Client: The site on the bacterial CRISPR-associated endonuclease Cas1, possibly just one domain of it, poses an awkward chemical problem. A helix offers greasy side chains beside acidic ones, and a strand and loops next to it add oily, polar and charged groups of their own. How does an antibody Fv cover the grease without mishandling the charge? Here are the sequences.
Target, Cas1: MQLIDPKKFGLSSRTIIGKLSQNHFVIIKDRKSRIIMKDGNQILEQINLLHDNKQNIVISLATNAPVCSKATAFLMERGIDILSLEKH
Starting antibody, heavy then light chain: VH: EVQLVQSGAEVKKPGESLKISCKGSGYTFTNSLVGWVRQMPGKGLEWMGVIIPATSKTRYSPSFQGQVTISADKSISTAYLQWSSLKASDTAMYYCARPSPQLLKLKLSPGDEVWGKGTTVTVSS VL: QSVLTQPPSASGTPGQRVTISCSGSSSNIGGRFVYWYQQLPGTAPKLFIYRDNERPSGVPDRFSGSKSGTSASLAISGLRSEDEADYYCAASKSLFTPKVFGTGTKVTVL

Folding the sequences together gives this model.
């Protein structure tokens, strides 16, 4: 997985973006704390900024954190799939 | 074993209502989605729509928006496809499906995307 | 009415390689995941390829998928009589967005 410079897409330098294939990108959340609705809203905003700067791509959330059911449904309803980061 | 069990064949007349069912078992019903696919006799597959049972949110193909209702009762792990007034052109096989989970590095197995066996609906005068 | 175009039929003799194209009318392929389904007569479709080129375990490695630009392809190498079926491509961005099926290809083994 190739890491991408977030600033090229108008995203803060703290945002971690991976490229899985020519047309498949992920916002990476590598952490132990649960993803809650506040995080879901932030992730959606980051995805919208990435789409504003690059078209004809699929953007998903990739995370090893637990995702609360409300945040899961919120992201799925907006067409954002949640991928599990593989652990060692 | 993950299964989707669909209701039995239906023979109806134009103008009648119908509600067919798709019961999920062997998995947590509210952790996934249920899609519906039509196949008219001798024709190809047509995606109709999908539901998130946890929230009852739906998405329809433009061809089916306003023509059918997709719903779910999560207390009995069941999704539904419903017509208020059937037409002869609704004669078809109807499949429900649970899409495969998306895991970054896990290879899917044959049973990760599950399809029901289908419900035959015949509408004739 | 979005649809993916496939040839209506394809044929080969046992052992041959058969390819099936899948093309969109616009950007239906380039920004979406491509799936391939096998449908044997009288049965529900079965997933053979997901995420453009991945096979579920248990699907023989003689089935392969590829995607380039606005088209996708399914290849069947070492064609066998049990491969005689209808094959459908499909494309979608995510699980909760519209999926588009191709028109279908009947594969005949001569």
């Amino acid at each position: 997985m190739q890491l991408i410079d977030p600033k090229k897409f108008g995203l803060s330098s703290r945002t971690i973006i991976g490229k899985l294939s020519q047309n498949h990108f992920v916002i990476i959340k590598d952490r132990k704390s649960r993803i809650i609705m506040k995080d879901g809203n932030q992730i959606l905003e980051q995805i919208n900024l990435l789409h504003d700067n690059k078209q004809n791509i699929v953007i998903s959330l990739a995370t090893n954190a637990p995702v609360c059911s409300k945040a899961t449904a919120f992201l799925m309803e907006r067409g954002i799939d949640i991928l599990s980061l593989e652990k060692h | 074993e993950v299964q989707l069990v669909q209701s039995g064949a239906e023979v109806k007349k134009p103008g009648e209502s119908l509600k067919i069912s798709c019961k999920g078992s062997g998995y947590t019903f509210t952790n996934s989605l249920v899609g519906w696919v039509r196949q008219m006799p001798g024709k190809g597959l047509e995606w109709m729509g999908v539901i998130i049972p946890a929230t009852s949110k739906t998405r329809y193909s433009p061809s089916f928006q306003g023509q059918v209702t997709i719903s779910a009762d999560k207390s009995i792990s069941t999704a539904y496809l419903q017509w208020s007034s059937l037409k002869a052109s609704d004669t078809a096989m109807y499949y429900c499906a649970r899409p495969s989970p998306q895991l970054l590095k896990l290879k899917l197995s044959p049973g990760d995307e599950v399809w029901g066996k289908g419900t035959t609906v015949t509408v004739s005068s | 009415q979005s649809v993916l175009t496939q040839p209506p039929s394809a044929s080969g003799t046992p052992g041959q390689r058969v390819t099936i194209s899948c093309s969109g009318s616009s950007s239906n392929i380039g920004g979406r995941f491509v799936y391939w389904y096998q449908q044997l007569p009288g049965t529900a479709p079965k997933l053979f390829i997901y995420r453009d080129n991945e096979r579920p375990s248990g699907v023989p490695d003689r089935f392969s998928g590829s995607k380039s630009g606005t088209s996708a392809s399914l290849a069947i190498s070492g064609l066998r009589s049990e491969d005689e079926a209808d094959y459908y491509c499909a494309a979608s961005k995510s699980l909760f967005t519209p999926k588009v099926f191709g028109t279908g290809t009947k594969v005949t083994v001569l």

Consultant: I mark antibody residues H: or L:, numbered straight along each chain; residues without a prefix belong to Cas1. Nothing here has been measured at the bench: the structures and the binding outcomes alike are computed predictions. In the starting model, H:L33, H:I52 and L:F96 lie against M76, H:T55, H:K57 and H:R59 gather at E77, and the L3 loop reaches G79 and D81.

Client: L:F96 sits in CDR-L3. What happens to binding in the L:F96Y variant?

Consultant: It likely goes down, so the starting design remains the current lead. The phenylalanine rests on M76 and E77. Tyrosine keeps the ring and adds a polar hydroxyl, but its modelled placement is too uncertain to show why that hurts.

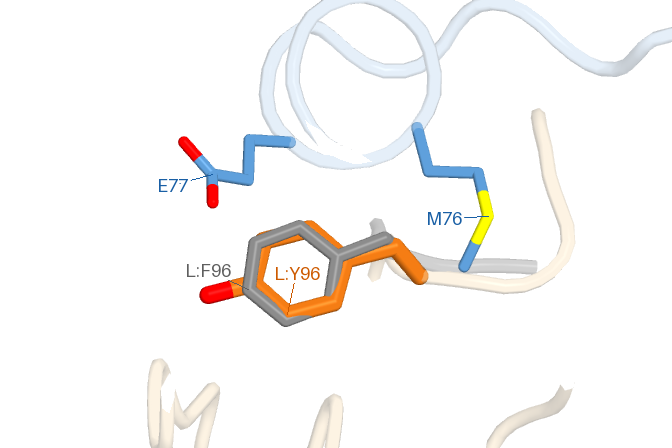
L:F96Y near M76 and E77, with the old side chain gray, the new one orange and the target's residues blue. The close-ups each come from a single predicted structure, whose polar contacts are dashed; the discussion ignores those that don't recur across predictions.

Client: Same position, another swap. True or false: L:F96M strengthens binding to Cas1.

Consultant: False; binding is predicted to get weaker, and the lead stays put. Methionine is still greasy but has no ring to lay on M76 and E77. Again the model cannot settle the new side chain, so the contacts leave the cause open.

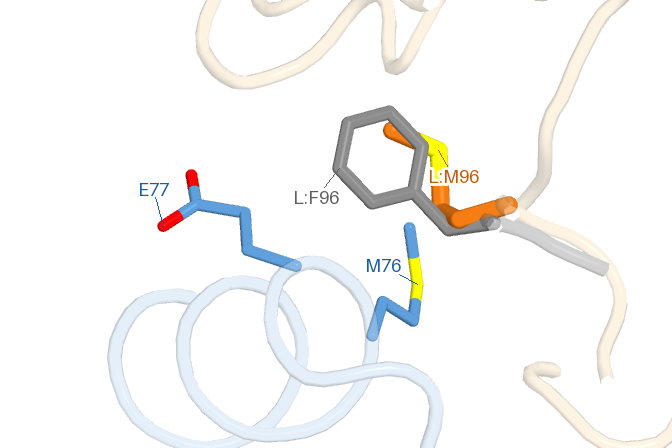
L:F96M near M76 and E77.

Client: Now CDR-H1. If you have time, could you check whether H:L33P gives Cas1 a stronger partner than the current lead?

Consultant: No, an equivalent one by prediction, so the swap is not carried forward. Leucine lies against M76, and so does proline. Both are nonpolar, which probably suits the methionine equally well.

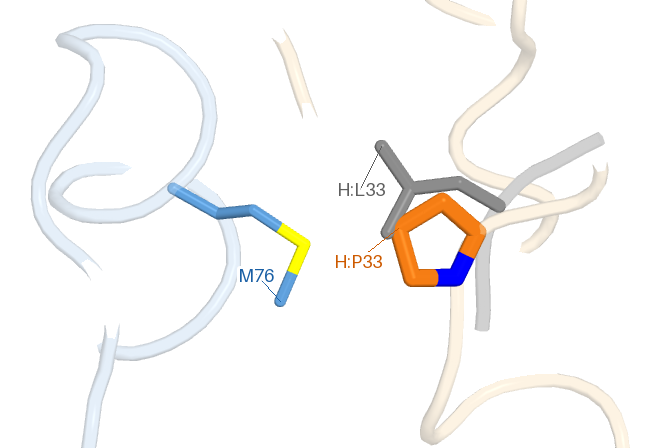
H:L33P beside M76.

Client: How would binding shift if the antibody took on L:L95E, in CDR-L3?

Consultant: It would probably weaken, and by a lot; the lead is unchanged. L:L95 leans on D81 and hydrogen-bonds to it through its own backbone. The glutamate has no reliable placement, but a negative charge brought up to an aspartate likely meets repulsion.

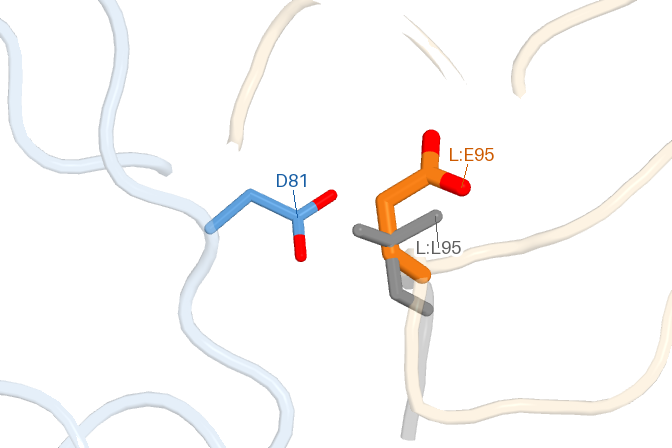
L:L95E near D81.

Client: Next, a pair: H:L103E in CDR-H3 with L:G31L in CDR-L1. Is this variant predicted to be the better binder?

Consultant: No, predicted comparable, and the lead holds. H:L103 only skims S84, while its glutamate replacement comes near the like-charged E86. L:G31 grazes N56, I57 and V58; leucine settles on N56. The pose also shifts, bringing H:I52 onto A73 and giving H:Q102 a backbone-to-backbone hydrogen bond with S84. Gains and repulsion may cancel, though the pair cannot be untangled.

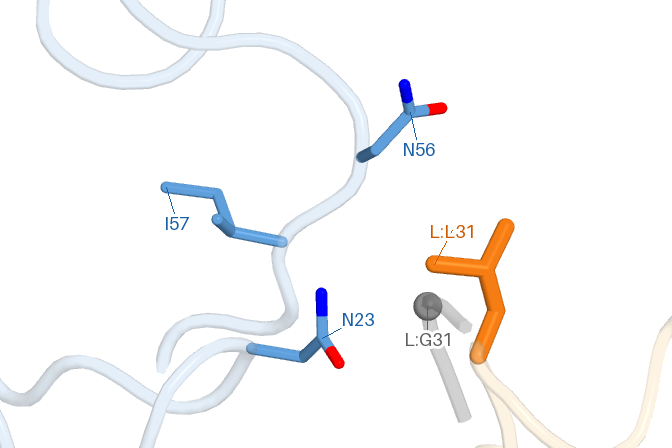
L:G31L near N23, N56 and I57.

Client: Four swaps at once: H:N31K, L:G30E, L:K93R and L:K99W. Does this variant weaken or strengthen the association with Cas1?

Consultant: It strengthens it, by prediction, and becomes the current lead. H:N31 has no steady contact, whereas H:K31's side chain hydrogen-bonds to the backbone of V67. L:K93 grazes V58 and D81; L:R93's side chain bonds to the backbone of I57. L:G30 brushes N23 and N56, but L:E30 holds nothing steadily, and position L:99 is idle before and after. The two new hydrogen bonds may help, yet no single swap earns the credit.

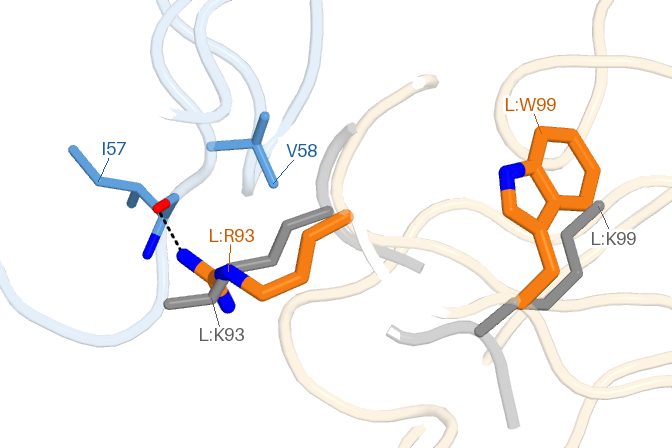
L:K93R and L:K99W, with I57 and V58.

Client: On that lead, what happens to binding in the H:A54L variant, in CDR-H2?

Consultant: It likely goes up, and H:A54L joins the lead. Alanine makes no steady contact here, while leucine rests on S69. Since this swap comes alone, the predicted gain belongs to it, probably because the larger side chain covers more of the helix.

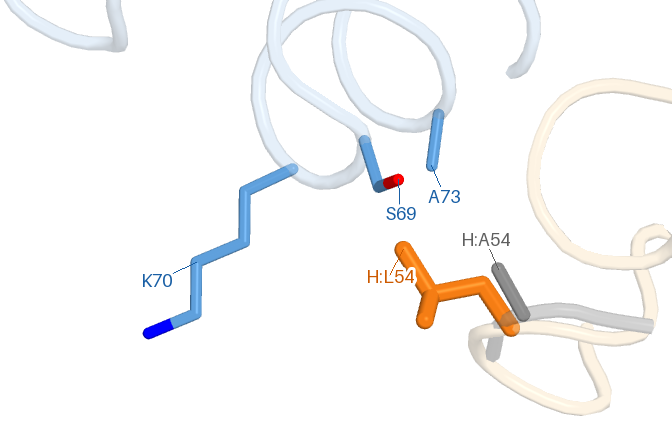
H:A54L near S69, K70 and A73.

Client: True or false: H:L33M, L:E30H, L:S94N and L:F96N together strengthen binding to Cas1.

Consultant: False; binding is predicted to get much weaker, and the lead stands. In the lead, H:L33 touches M76, L:E30 skims N56, L:S94 rests on G79, and L:F96 covers M76 and E77. None of the four replacements has a dependable placement. Polar asparagine is a doubtful match for M76, but the swaps cannot be judged separately.

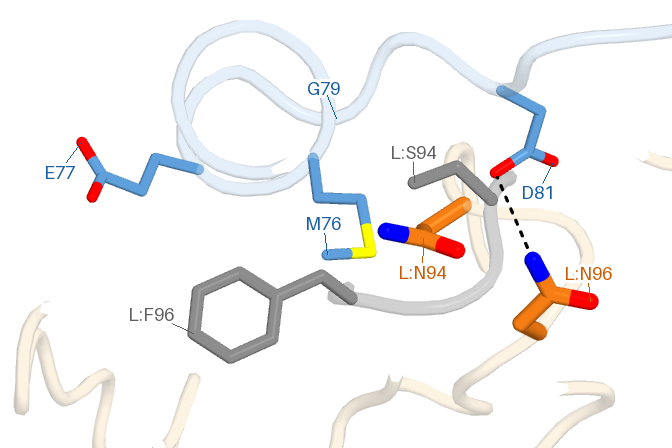
L:S94N and L:F96N near M76, E77, G79 and D81.

Client: Could you check whether H:P101L, in CDR-H3, plus L:F96M gives Cas1 a stronger partner than the current lead?

Consultant: No, a weaker one by prediction, so the lead is kept. H:P101 has no steady contact, and its leucine replacement reaches M76. L:M96 still sits on M76 but lets go of E77. Elsewhere H:L104 gains I82, while H:K31 ends up near the like-charged R34, a probable cost. L:F96M also loses when tried alone, though that does not prove it is the culprit here.

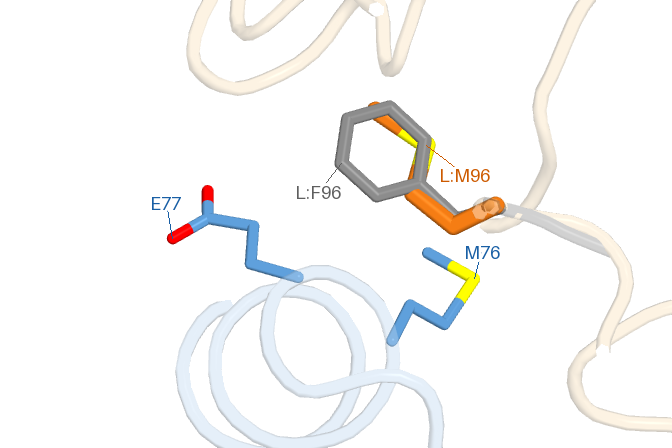
L:F96M near M76 and E77.

Client: How would binding shift if the antibody took on L:E30T and L:F96G?

Consultant: It would probably not shift, and the lead stays as it is. L:E30 only skims N56, while threonine rests on it. L:G96 gives up E77 and merely grazes M76, having no side chain to offer. H:L106 also picks up L20. Those gains may offset the lost ring, but the pairing hides what L:F96G does by itself.

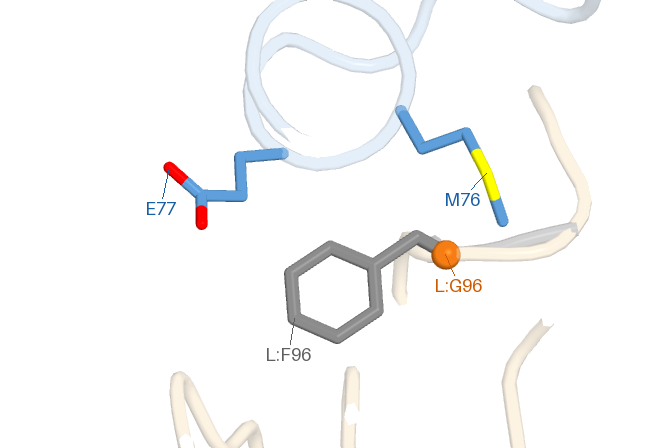
L:F96G near M76 and E77.

Client: Is the variant with H:K31I, H:L33F, L:G31S and L:L95I predicted to be the better binder?

Consultant: No, predicted far worse, and the lead is untouched. There, H:K31 lies on S69, H:L33 on M76, and L:G31 skims N23, N56 and V58. L:L95 leans on D81 and bonds to it through its backbone. All four new side chains are poorly placed in the model, so the contacts cannot say which swap does the damage.

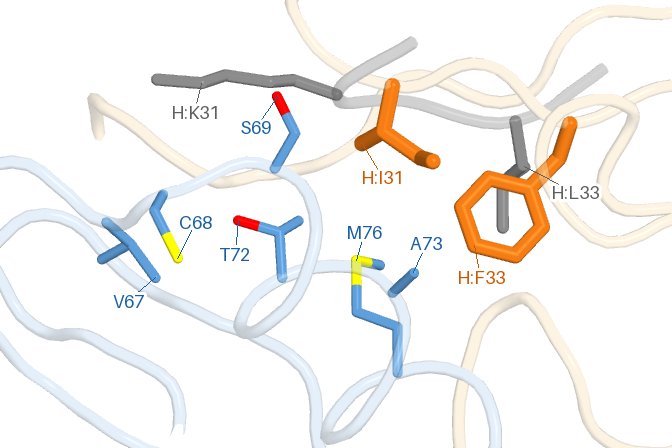
H:K31I and H:L33F near V67, C68, S69, T72, A73 and M76.

Client: Does H:K31L with L:R93N weaken or strengthen the association?

Consultant: It weakens it badly, by prediction, so neither swap is kept. H:K31 lies on S69, and L:R93's side chain holds the backbone of I57. Neither replacement is placed with confidence. Both swaps remove a positive charge, which may matter, but they arrive together.

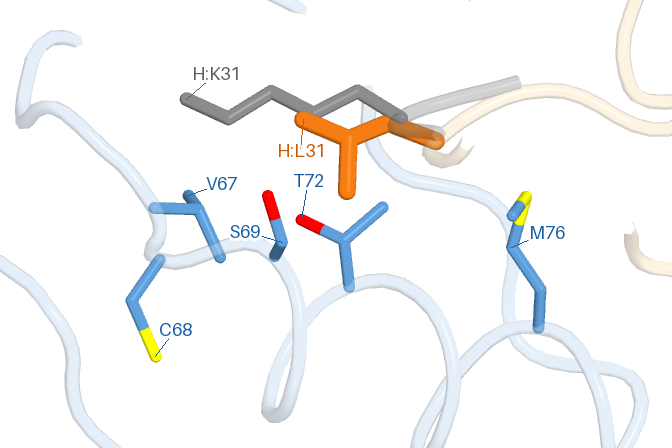
H:K31L laid onto the earlier design's pose, near V67, C68, S69, T72 and M76.

Client: What happens to binding in the variant with H:I52L, in CDR-H2, and L:R32A, in CDR-L1?

Consultant: It likely goes up, and the pair becomes the current lead. H:I52 sits on M76 and E77; leucine only grazes A73 and M76. L:R32 is idle, while alanine brushes N23 and V58. H:L106 gains L20, L:E30 gains N56, and L:D52 hydrogen-bonds to N23. Against that, H:T55 loses its bond to E77 and L:R93 its bond to I57. The light-chain gains may outweigh the losses, but the credit stays shared.

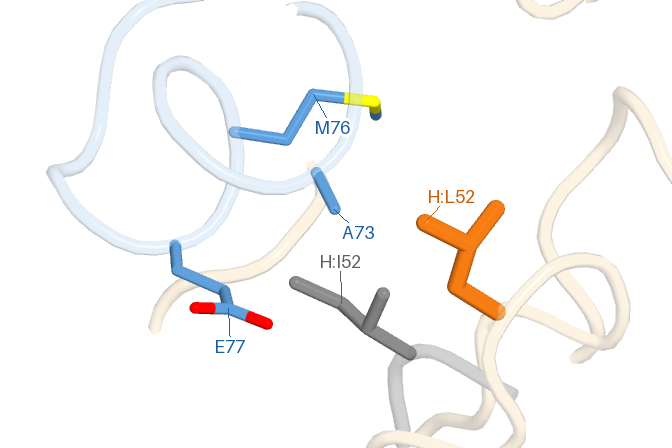
H:I52L near A73, M76 and E77.

Client: True or false: H:K57D, H:L103V, H:L104K and L:T97S together strengthen binding.

Consultant: False; binding is predicted to get much weaker, and the lead holds. H:K57 rests on E77; aspartate stays there but sets like charges together, a likely penalty. H:L103 moves from I82 to L83 and L85 as valine, with backbone-to-backbone bonds to S84 and E86. H:L104 gives up L83 and its backbone pairing with I82, and as lysine lies along E86. L:T97 loses a faint touch on G79. The pose shifts: H:K31 regains V67, H:L52 M76 and H:T55 E77, but H:L106 drops L20 and L83, and L:E30 drops N56. No one swap can be blamed.

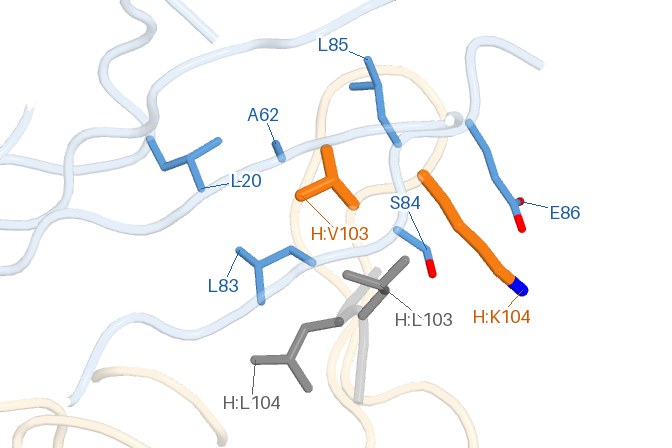
H:L103V and H:L104K, the old binder laid onto the new pose, near L20, A62, L83, S84, L85 and E86.

Client: Could you check whether H:L106F, in CDR-H3, gives Cas1 a stronger partner than the current lead?

Consultant: No, a weaker one by prediction, and leucine stays. H:L106 nestles against L20 and L83; phenylalanine touches nothing steadily, probably because the bulkier ring does not fit there. H:T55 regains E77 and L:E30 bonds to N23 through its backbone, while L:D52 loses N23.

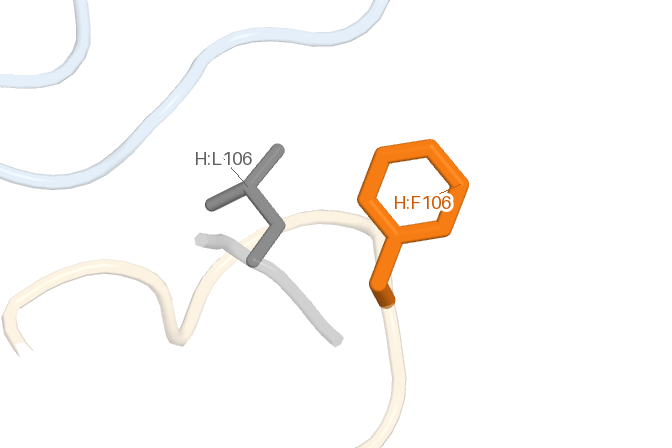
H:L106F, the old binder laid onto the new pose, with no target residue close enough to draw.

Client: How would binding shift if the antibody took on H:L54I?

Consultant: It would probably not shift, so the lead keeps its leucine. H:L54 rests on S69, whereas isoleucine just grazes it. The two are equally greasy and alike in size, which may be why the prediction hardly moves.

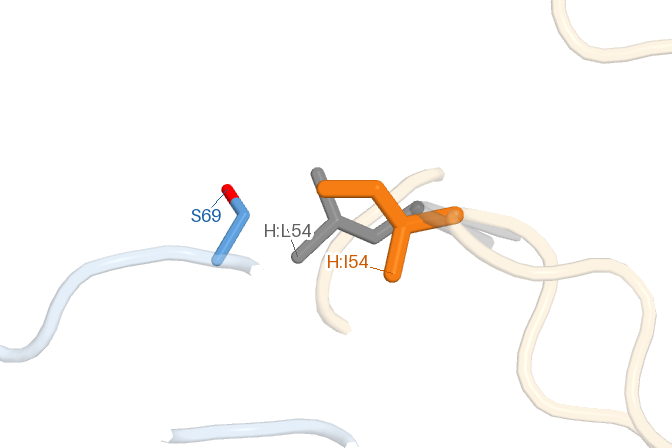
H:L54I near S69.

Client: Is the L:R93S variant predicted to be the better binder?

Consultant: Yes, predicted better, and it takes over as the current lead. L:R93 only skims V58 by now; serine skims V58 and D81. H:T55 regains its bond to E77, and L:E30 bonds to N23 through its backbone as L:D52 lets N23 go. The same exchange accompanies H:L106F, which is predicted to lose, so it cannot explain the gain by itself.

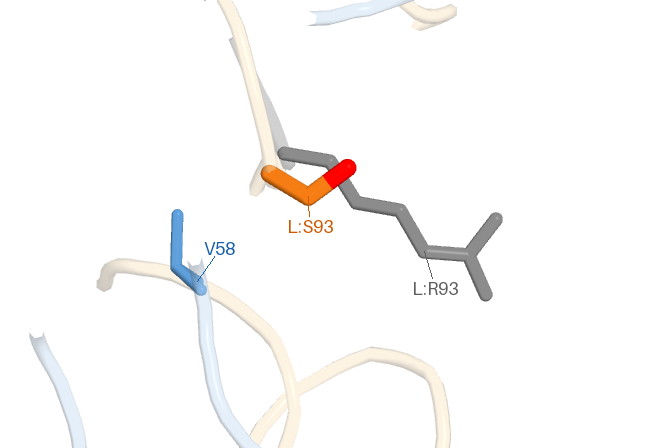
L:R93S near V58.

Client: Does L:S93N with L:S94Q weaken or strengthen the association?

Consultant: It weakens it severely, by prediction, and the lead stands. L:N93 grazes I57, V58 and G79. L:S94 rests on G79 alone, whereas glutamine spreads over V58, G79, I80 and D81, its side chain bonding to the backbones of I59, G79 and D81 and also to S60. The only listed loss is H:L106 on L20. These contacts do not explain so large a drop; a fuller contact list is no guarantee.

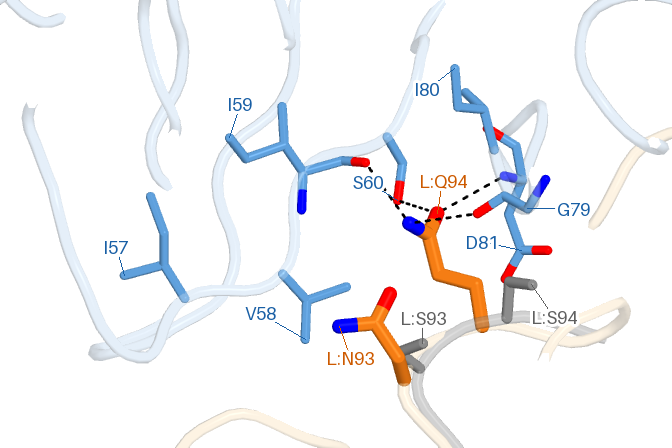
L:S94Q and L:S93N near I57, V58, I59, S60, G79, I80 and D81.

Client: So which design comes out on top overall?

Consultant: The one completed by L:R93S, predicted to bind far more strongly than the start. It carries H:N31K, H:I52L, H:A54L, L:G30E, L:R32A, L:K93S and L:K99W.
Final antibody, heavy then light chain: VH: EVQLVQSGAEVKKPGESLKISCKGSGYTFTKSLVGWVRQMPGKGLEWMGVILPLTSKTRYSPSFQGQVTISADKSISTAYLQWSSLKASDTAMYYCARPSPQLLKLKLSPGDEVWGKGTTVTVSS VL: QSVLTQPPSASGTPGQRVTISCSGSSSNIEGAFVYWYQQLPGTAPKLFIYRDNERPSGVPDRFSGSKSGTSASLAISGLRSEDEADYYCAASSSLFTPWVFGTGTKVTVL

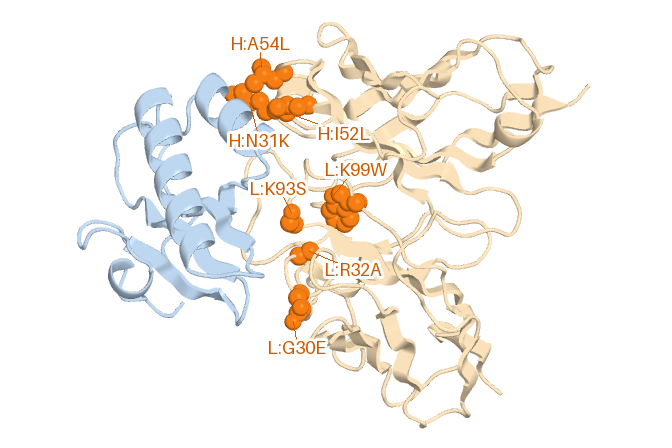
The whole final complex, Cas1 pale blue and antibody pale orange, with the changed side chains as orange spheres.

Client: What does this target want from a binder, then?

Consultant: The predictions favor nonpolar side chains over the helix: H:L33 on M76, H:L52 on A73 and H:L54 on S69. Proline serves as well as leucine at H:33, and isoleucine as well as leucine at H:54. At E77 they favor H:T55, H:K57 and H:R59, which bring polarity and positive charge. Lysine at H:31 looks worth keeping, since both variants that replace it with a greasy residue fall far behind, though always in company.

Along the strand, leucines at H:103, H:104 and H:106 cover I82, L83 and L20, and H:106 has no apparent room for phenylalanine. On the light chain, phenylalanine at L:96 beats tyrosine and methionine in single swaps; glycine draws level only alongside L:E30T. Leucine suits L:95 beside D81, and small serines suit L:93 and L:94 near V58 and G79.

What to avoid is acid facing acid, most clearly glutamate at L:95, and probably aspartate at H:57. Be wary, too, of larger side chains at L:94, however many contacts they promise: both variants that carry one are predicted far weaker, though other swaps come with them.